User: What is the target?

Advisor: It is a DUF6156 family protein from Methylovulum, possibly just one domain of it.

User: And the site?

Advisor: It is mostly strands, with adjoining loops and a little helix, and it mixes acidic and aromatic side chains.

User: Here is the target sequence: MNDKPLMNDTTARYFLSYSSVKLPLKLVNEITEADLNYRNFYYRGYYDAAGQLLHCQKIVYNEEASEHHYRYDENGMLVWAQISEDDEVREIDL

The starting binder is this nanobody: QVQLVESGGGLVQVGGSLRLSCVVSGSVFSLSNMGWYRQAPGKRREMVADIFYDDRAVYAGSVKGRFTISRDNAKKTSYLQMNNVKPEDTGVYYCRLLSKKKYWGQGTQVTVSS

Modelled complex:
Amino acid sequence: MNDKPLMNDTTARYFLSYSSVKLPLKLVNEITEADLNYRNFYYRGYYDAAGQLLHCQKIVYNEEASEHHYRYDENGMLVWAQISEDDEVREIDL
Amino acid sequence: QVQLVESGGGLVQVGGSLRLSCVVSGSVFSLSNMGWYRQAPGKRREMVADIFYDDRAVYAGSVKGRFTISRDNAKKTSYLQMNNVKPEDTGVYYCRLLSKKKYWGQGTQVTVSS
């Protein structure tokens, strides 16, 4: 049974930074995968078809230093976040 | 006390298929995201696929269309179906669970031979 991959399949996009002070993060300064070969710090993000950020990872020296997962309601409002930082995982209901 | 146990690794020919399994044992707070990462010699550990509790999946571009992640929440298991494997797929594959904490398996070797 593999009927889910194409519906939920998103391609990674890469960024140098983010600009928001609250959740969800807004990733900015997009770069290509080729640009990663000489960078030690960047963000990797995955978006749904509506352009909403589903999963964000901060990469530091090739390790996932932190990551966020987000869920939205049908109106595009953030309703849940999971944050992994410093070996702790927190969930936030909104 | 939580353990992630990978199985199904081994030798596979180029163009072949292999299925990896990861069973979560012990008492976990929740089964949120389960994923597969891989590391080849001399390279960074990279995400291969990640699957949410509601079966939404995300894939690395290098495996899109060839690999499929799935999960069976009743068995606390995730699966990675690897099809049309390439030499670049060789490496140690690690299962990962995000719950109250981040948990990693010990890894299982996949070797693609010509």

Advisor: Numbering runs sequentially along each chain, with no antibody scheme. All structures and binding changes here come from computation, not measurement. Each mutant is compared with the template, the best design so far. The starting nanobody has no reliable pose, so its contacts are unknown.

User: Is D54E+V58L+L98V, spanning CDR2 and CDR3, a poorer predicted binder than the template?

Advisor: No, about equivalent. These conservative swaps leave the pose unresolved.

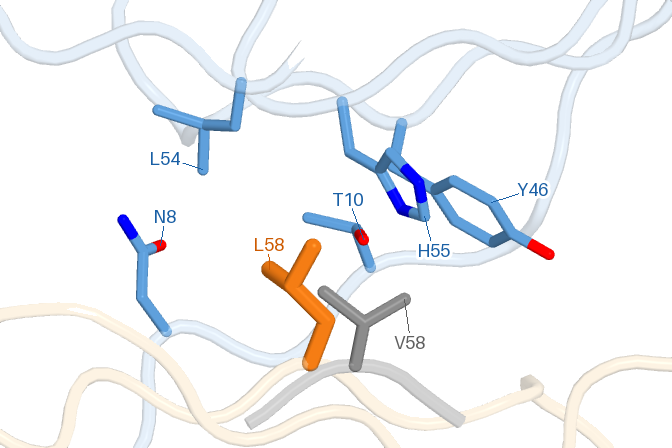
Binder V58L near target N8, T10 and Y46, with the old side chain gray, the new one orange and target residues blue. Only one of the repeated predictions is pictured each time, with dashes for its possible hydrogen bonds; the text goes by what most predictions agree on, which may be fewer bonds.

User: Can K100P, in CDR3, be regarded as beneficial?

Advisor: No, it is predicted to be detrimental. Proline removes a charge and stiffens the backbone, but without a dependable pose the cause is unclear.

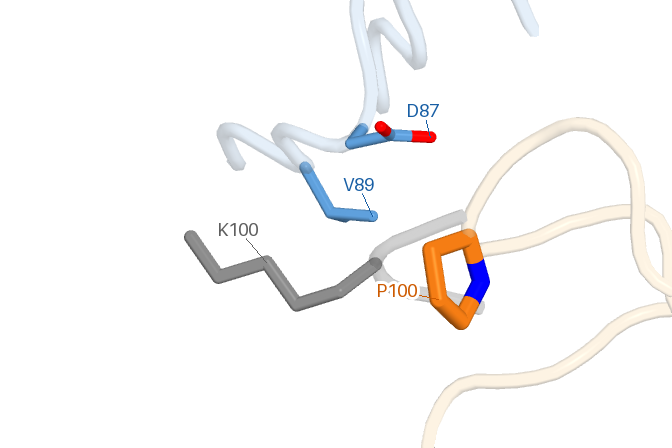
K100P near target D87 and V89, with the old binder laid onto the new pose.

User: Would S30H+N33G+K100R, in CDR1 and CDR3, be a gain or a loss?

Advisor: A predicted loss. The pose stays uncertain, and no single mutation can be blamed.

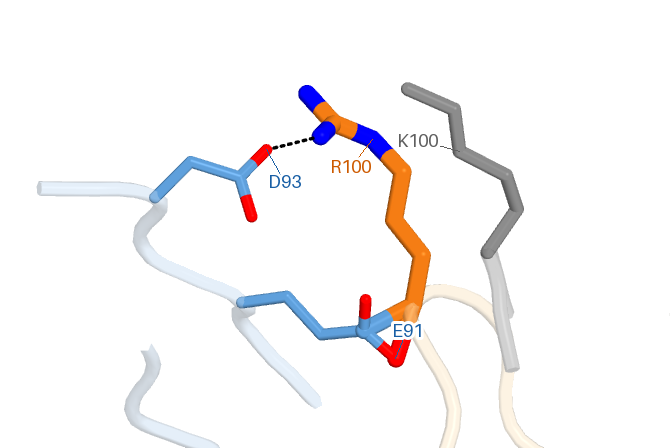
K100R near target E91 and D93, with the old binder laid onto the new pose.

User: I'm tempted to drop L98Q, in CDR3. Would I miss a better binder?

Advisor: No, drop it; predicted binding declines. This position may prefer a hydrophobic side chain, though there are no trustworthy contacts to check.

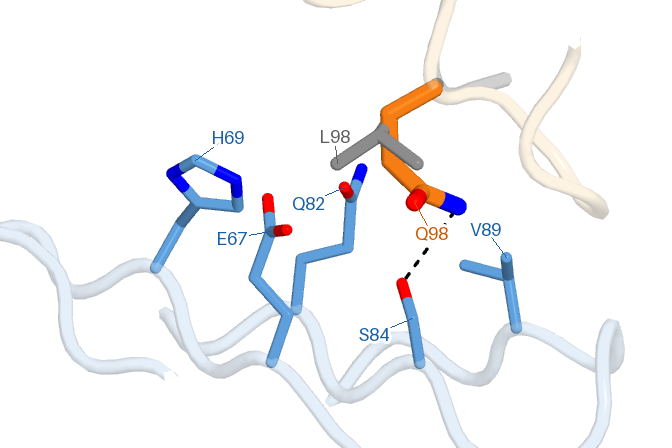
L98Q near target E67, H69, Q82, S84 and V89.

User: Is V58T, in CDR2, a poorer binder?

Advisor: No, it is predicted to be far better, and becomes the template. A credible pose appears, with binder T58 against target T10. Threonine keeps valine's branched shape but adds a hydroxyl, which may suit this polar neighbor.

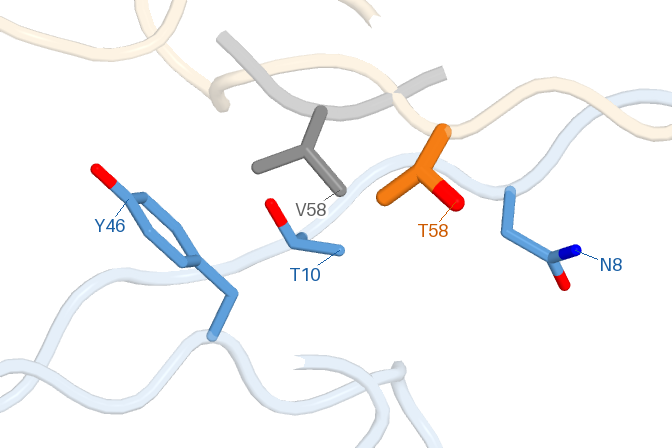
V58T near target N8, T10 and Y46.

User: Binder A57, in CDR2, makes backbone hydrogen bonds with target L6 and N8. Is A57M beneficial?

Advisor: Yes, by prediction, and it is carried forward. Methionine keeps those bonds and reaches target M7, probably adding hydrophobic contact to the strand pairing. Binder N33 also gains hydrogen bonds to target H69 and Q82, and binder Y37 to target E67.

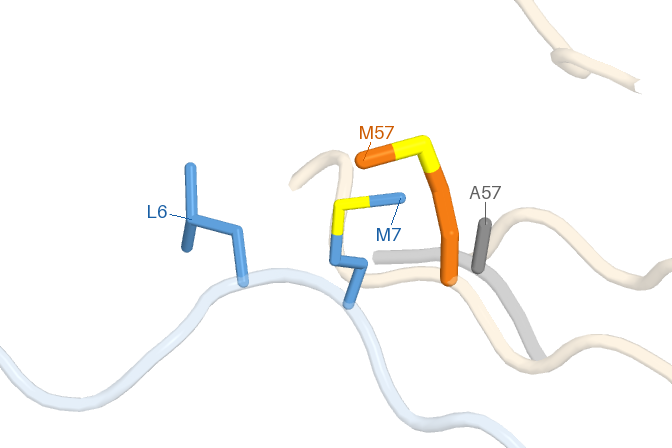
A57M beside target L6 and M7.

User: Binder F52 rests on target H69 and W80. Binder R56 bonds to target P5's backbone and touches target L6 and the like-charged R71. Binder K102 pairs with target E67 and bonds to the E64 and D87 backbones. Is F52L+R56S+K102R a gain or a loss?

Advisor: A predicted gain, and all three enter the template. L52 lies against target R71 and W80, S56 hydrogen-bonds to R71, and R102 adds a salt bridge to target D87. Less repulsion and more charge pairing could both help, but their shares cannot be separated.

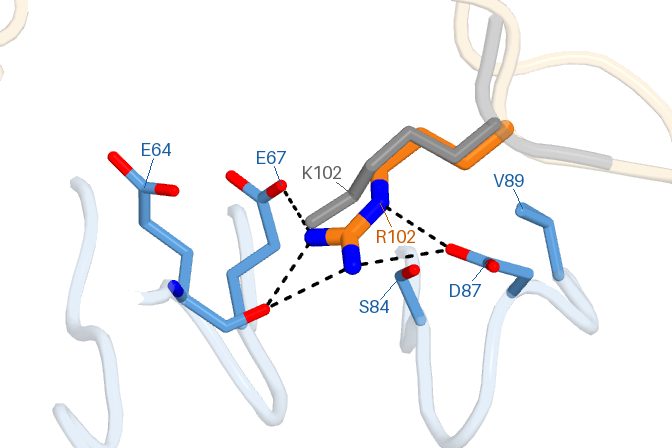
K102R among target E64, E67, S84, D87 and V89.

User: Binder N33 touches target H69 and hydrogen-bonds to it and Q82. Would skipping N33L cost me a better binder?

Advisor: No, modelled binding declines. Leucine still touches H69 but makes neither bond, and binder S32 also loses target Q82. This patch seems to want a polar partner.

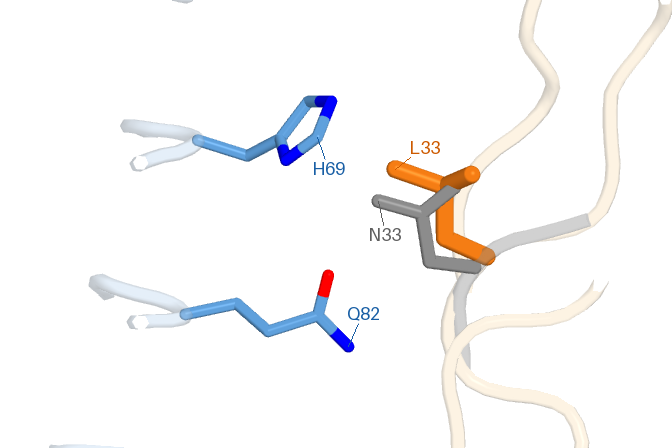
N33L beside target H69 and Q82.

User: Binder D55, in CDR2, sits against target P5. Is D55P a poorer binder?

Advisor: Yes, far poorer in the prediction. The P5 contact survives, so it does not explain the drop. Proline may strain the loop, as nearby binder M57 loses a hydrogen bond to target N8.

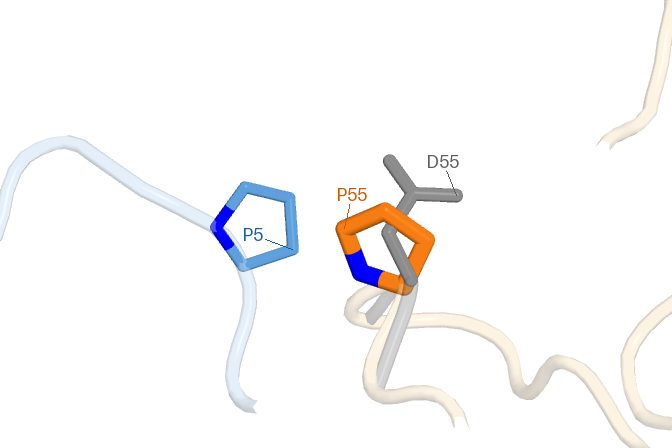
D55P beside target P5.

User: Binder D54 forms a salt bridge with target R71. Does D54G help?

Advisor: No, it is predicted to be very detrimental. Glycine only grazes target P5. Losing the charge pair is the likely cause, perhaps along with a floppier loop.

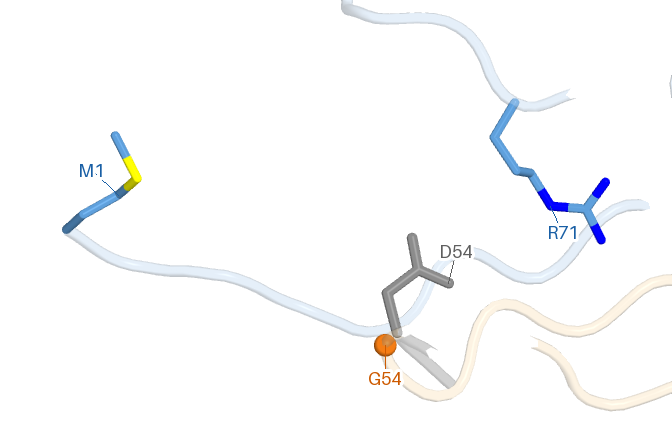
D54G with target M1 and R71.

User: In CDR3, binder L98 nestles among target E67, Q82, S84 and V89, binder S99 brushes V89, and binder R102 bridges target E67 and D87. Is L98F+S99K+R102S a gain or a loss?

Advisor: A large predicted loss. F98 meets target E67 and H69, and K99 pairs with target E91, but S102 holds nothing steadily. The lost arginine bridges are a plausible cause, though not isolated here.

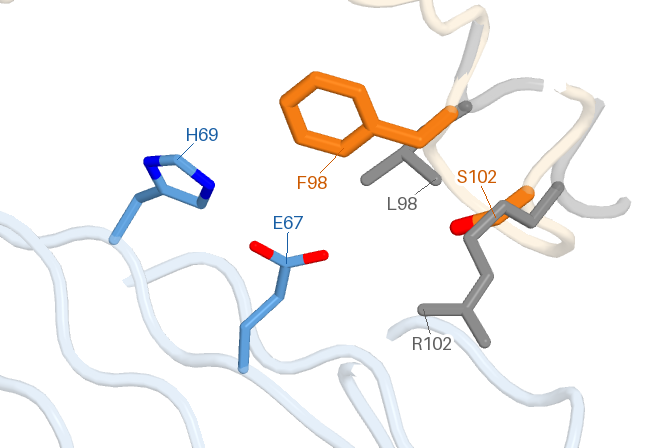
L98F and R102S with target E67 and H69, the old binder laid onto the new pose.

User: Binder S32 hydrogen-bonds to target Q82 and E91, binder T58 touches target T10, and binder K101 pairs with target E88. If I drop S32E+T58R+K101R, do I miss a better binder?

Advisor: No, predicted binding falls steeply. The pose shifts: E32 has no lasting contact, R58 reaches the target's L54 and Y70 backbones, and R101 moves toward target E64 through E67. Glutamate may be repelled by E91, and arginine may be too large at 58.

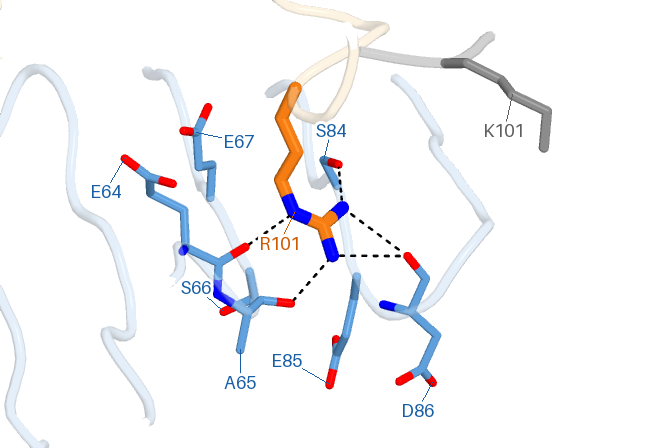
K101R near target E64, S66, E67 and S84, with the old binder laid onto the new pose.

User: Binder Y59 touches target M7 and pairs backbones with N8 and T10. Binder K100 pairs backbones with target V89, and binder K101 bridges target E88. Is Y59N+K100Q+K101Y a poorer binder?

Advisor: Yes, it is computed to be far poorer. N59 keeps the backbone pairing but loses M7, Q100 disengages, and Y101 moves onto target E64 through E67. Both the lost packing and the two lost positive charges may contribute.

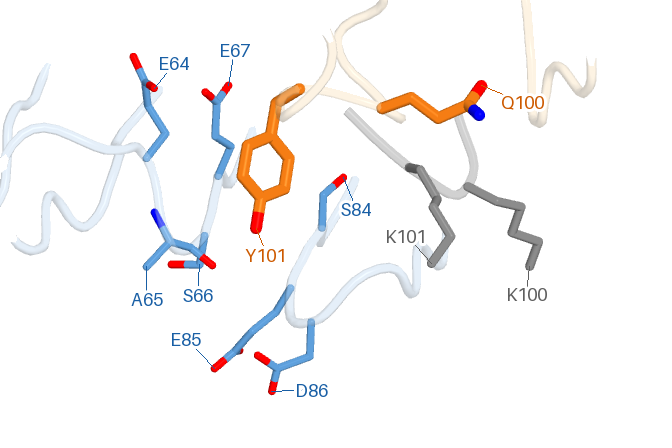
K101Y and K100Q with target E64, S66, E67 and S84, the old binder laid onto the new pose.

User: Is K101Y alone beneficial, given that lysine's bridge to target E88?

Advisor: No, it is predicted to be detrimental. Tyrosine leans on E88 but cannot complement its charge, which probably accounts for some of the decline.

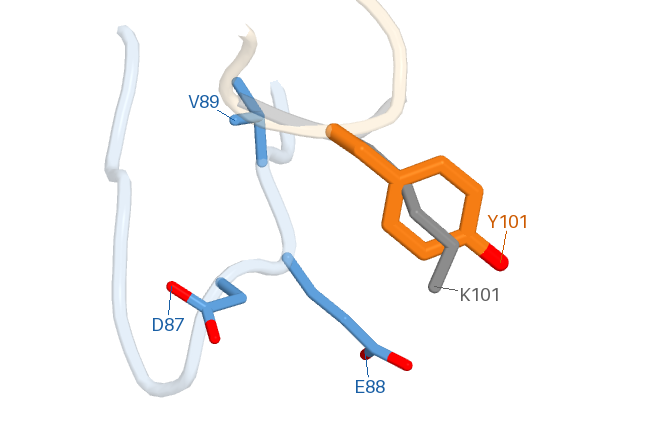
K101Y beside target D87, E88 and V89.

User: Back to binder L98, among target E67, Q82, S84 and V89. Is L98Y a gain or a loss?

Advisor: Neither, in the prediction, so leucine stays. Tyrosine hydrogen-bonds to E67 and touches target H69 and Q82, while binder N33 loses H69. The changes seem to cancel.

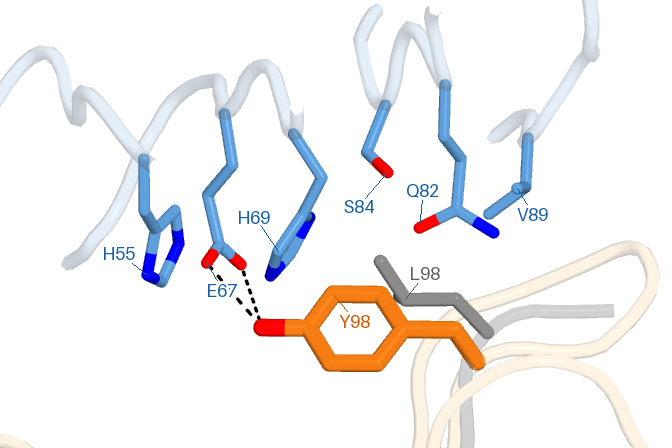
L98Y among target E67, H69, Q82, S84 and V89.

User: Binder R102 bridges target E67 and D87 and bonds to the E64 backbone. Would leaving out R102G mean missing a better binder?

Advisor: No, predicted binding falls sharply, and the pose is no longer reliable. This single change suggests that the arginine anchors CDR3, although glycine's flexibility may also hurt.

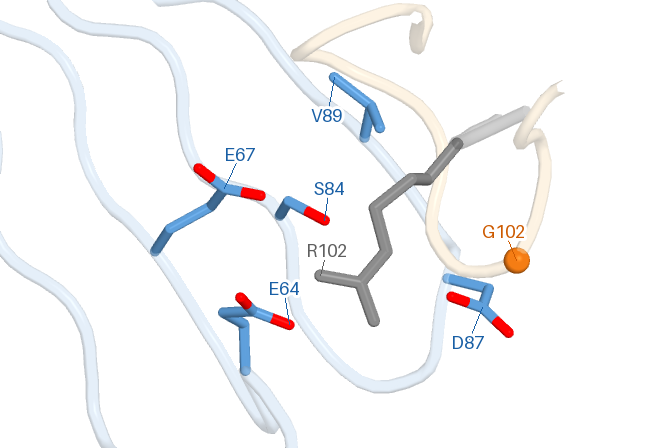
R102G laid onto the earlier design's pose, near target E64, E67 and D87.

User: Is K101R alone, replacing the lysine paired with target E88, a poorer binder?

Advisor: No, it is predicted to be equivalent, and lysine stays. Arginine only skims target D87, E88 and V89. Given the tyrosine result, positive charge near these acids may matter more than one particular salt bridge.

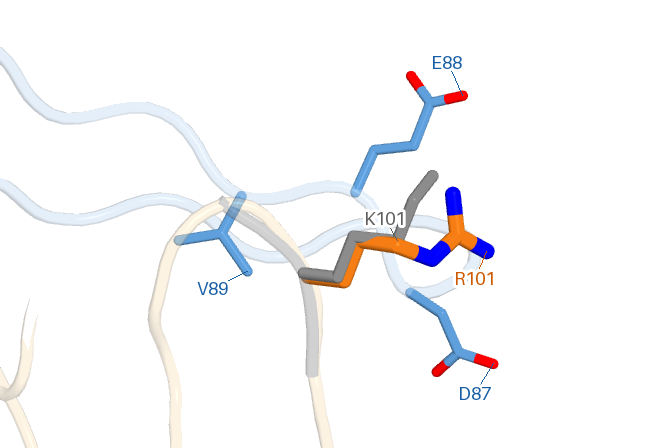
K101R beside target D87, E88 and V89.

User: Binder Y53 rests on target W80, while binder R96 and K101 pair with target E67 and E88, respectively. Is Y53S+R96N+K101R beneficial?

Advisor: No, it is predicted to be strongly detrimental. S53 trades W80 for a hydrogen bond to target E91, N96 has no stable partner, and R101 just brushes target D87. Since K101R alone is neutral, the lost aromatic contact, the lost R96 bridge or both are probably responsible.

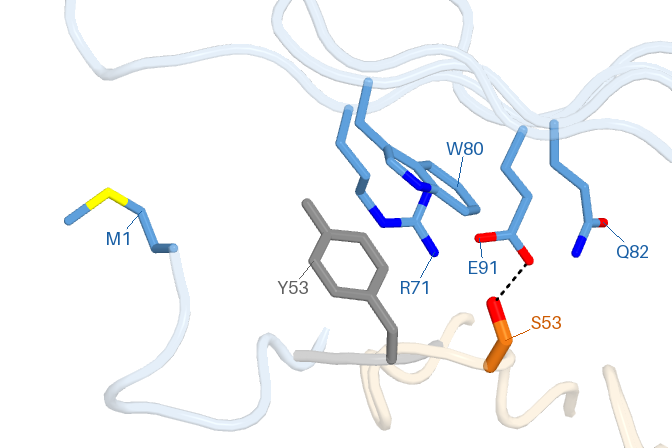
Y53S near target R71, W80, Q82 and E91.

User: Which design is best overall?

Advisor: The one carrying F52L+R56S+A57M+T58 in place of V58, plus K102R. It has a confident modelled interface and is predicted to bind far better than the start.

Its sequence is: QVQLVESGGGLVQVGGSLRLSCVVSGSVFSLSNMGWYRQAPGKRREMVADILYDDSMTYAGSVKGRFTISRDNAKKTSYLQMNNVKPEDTGVYYCRLLSKKRYWGQGTQVTVSS

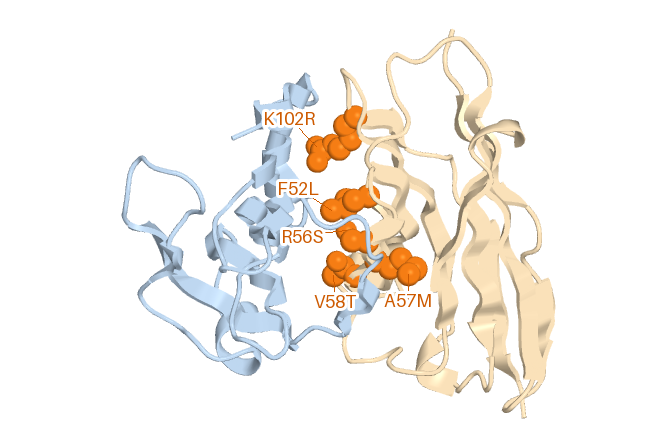
The final complex, with the target pale blue, the binder pale orange and side chains that differ from the start as orange spheres.

User: So what does this target want from a binder?

Advisor: The predictions favor backbone pairing between binder positions 57 to 59 and target L6 to T10, with small, polar T58 beside target T10 and binder M57 and Y59 covering target M7. Target R71 suits an acid at binder 54 and probably a neutral residue at 56, while target W80 is met by hydrophobic binder L52 and Y53. Small hydrogen-bonding residues at binder 32 and 33 serve target H69, Q82 and E91.

In CDR3, the predictions favor positive charge facing target E67, D87 and E88: R102 most clearly, lysine or arginine at 101, and probably R96. Leucine or tyrosine fits at 98. They disfavor stripping those charges, proline at 55, glycine at 54 or 102, and leucine at 33.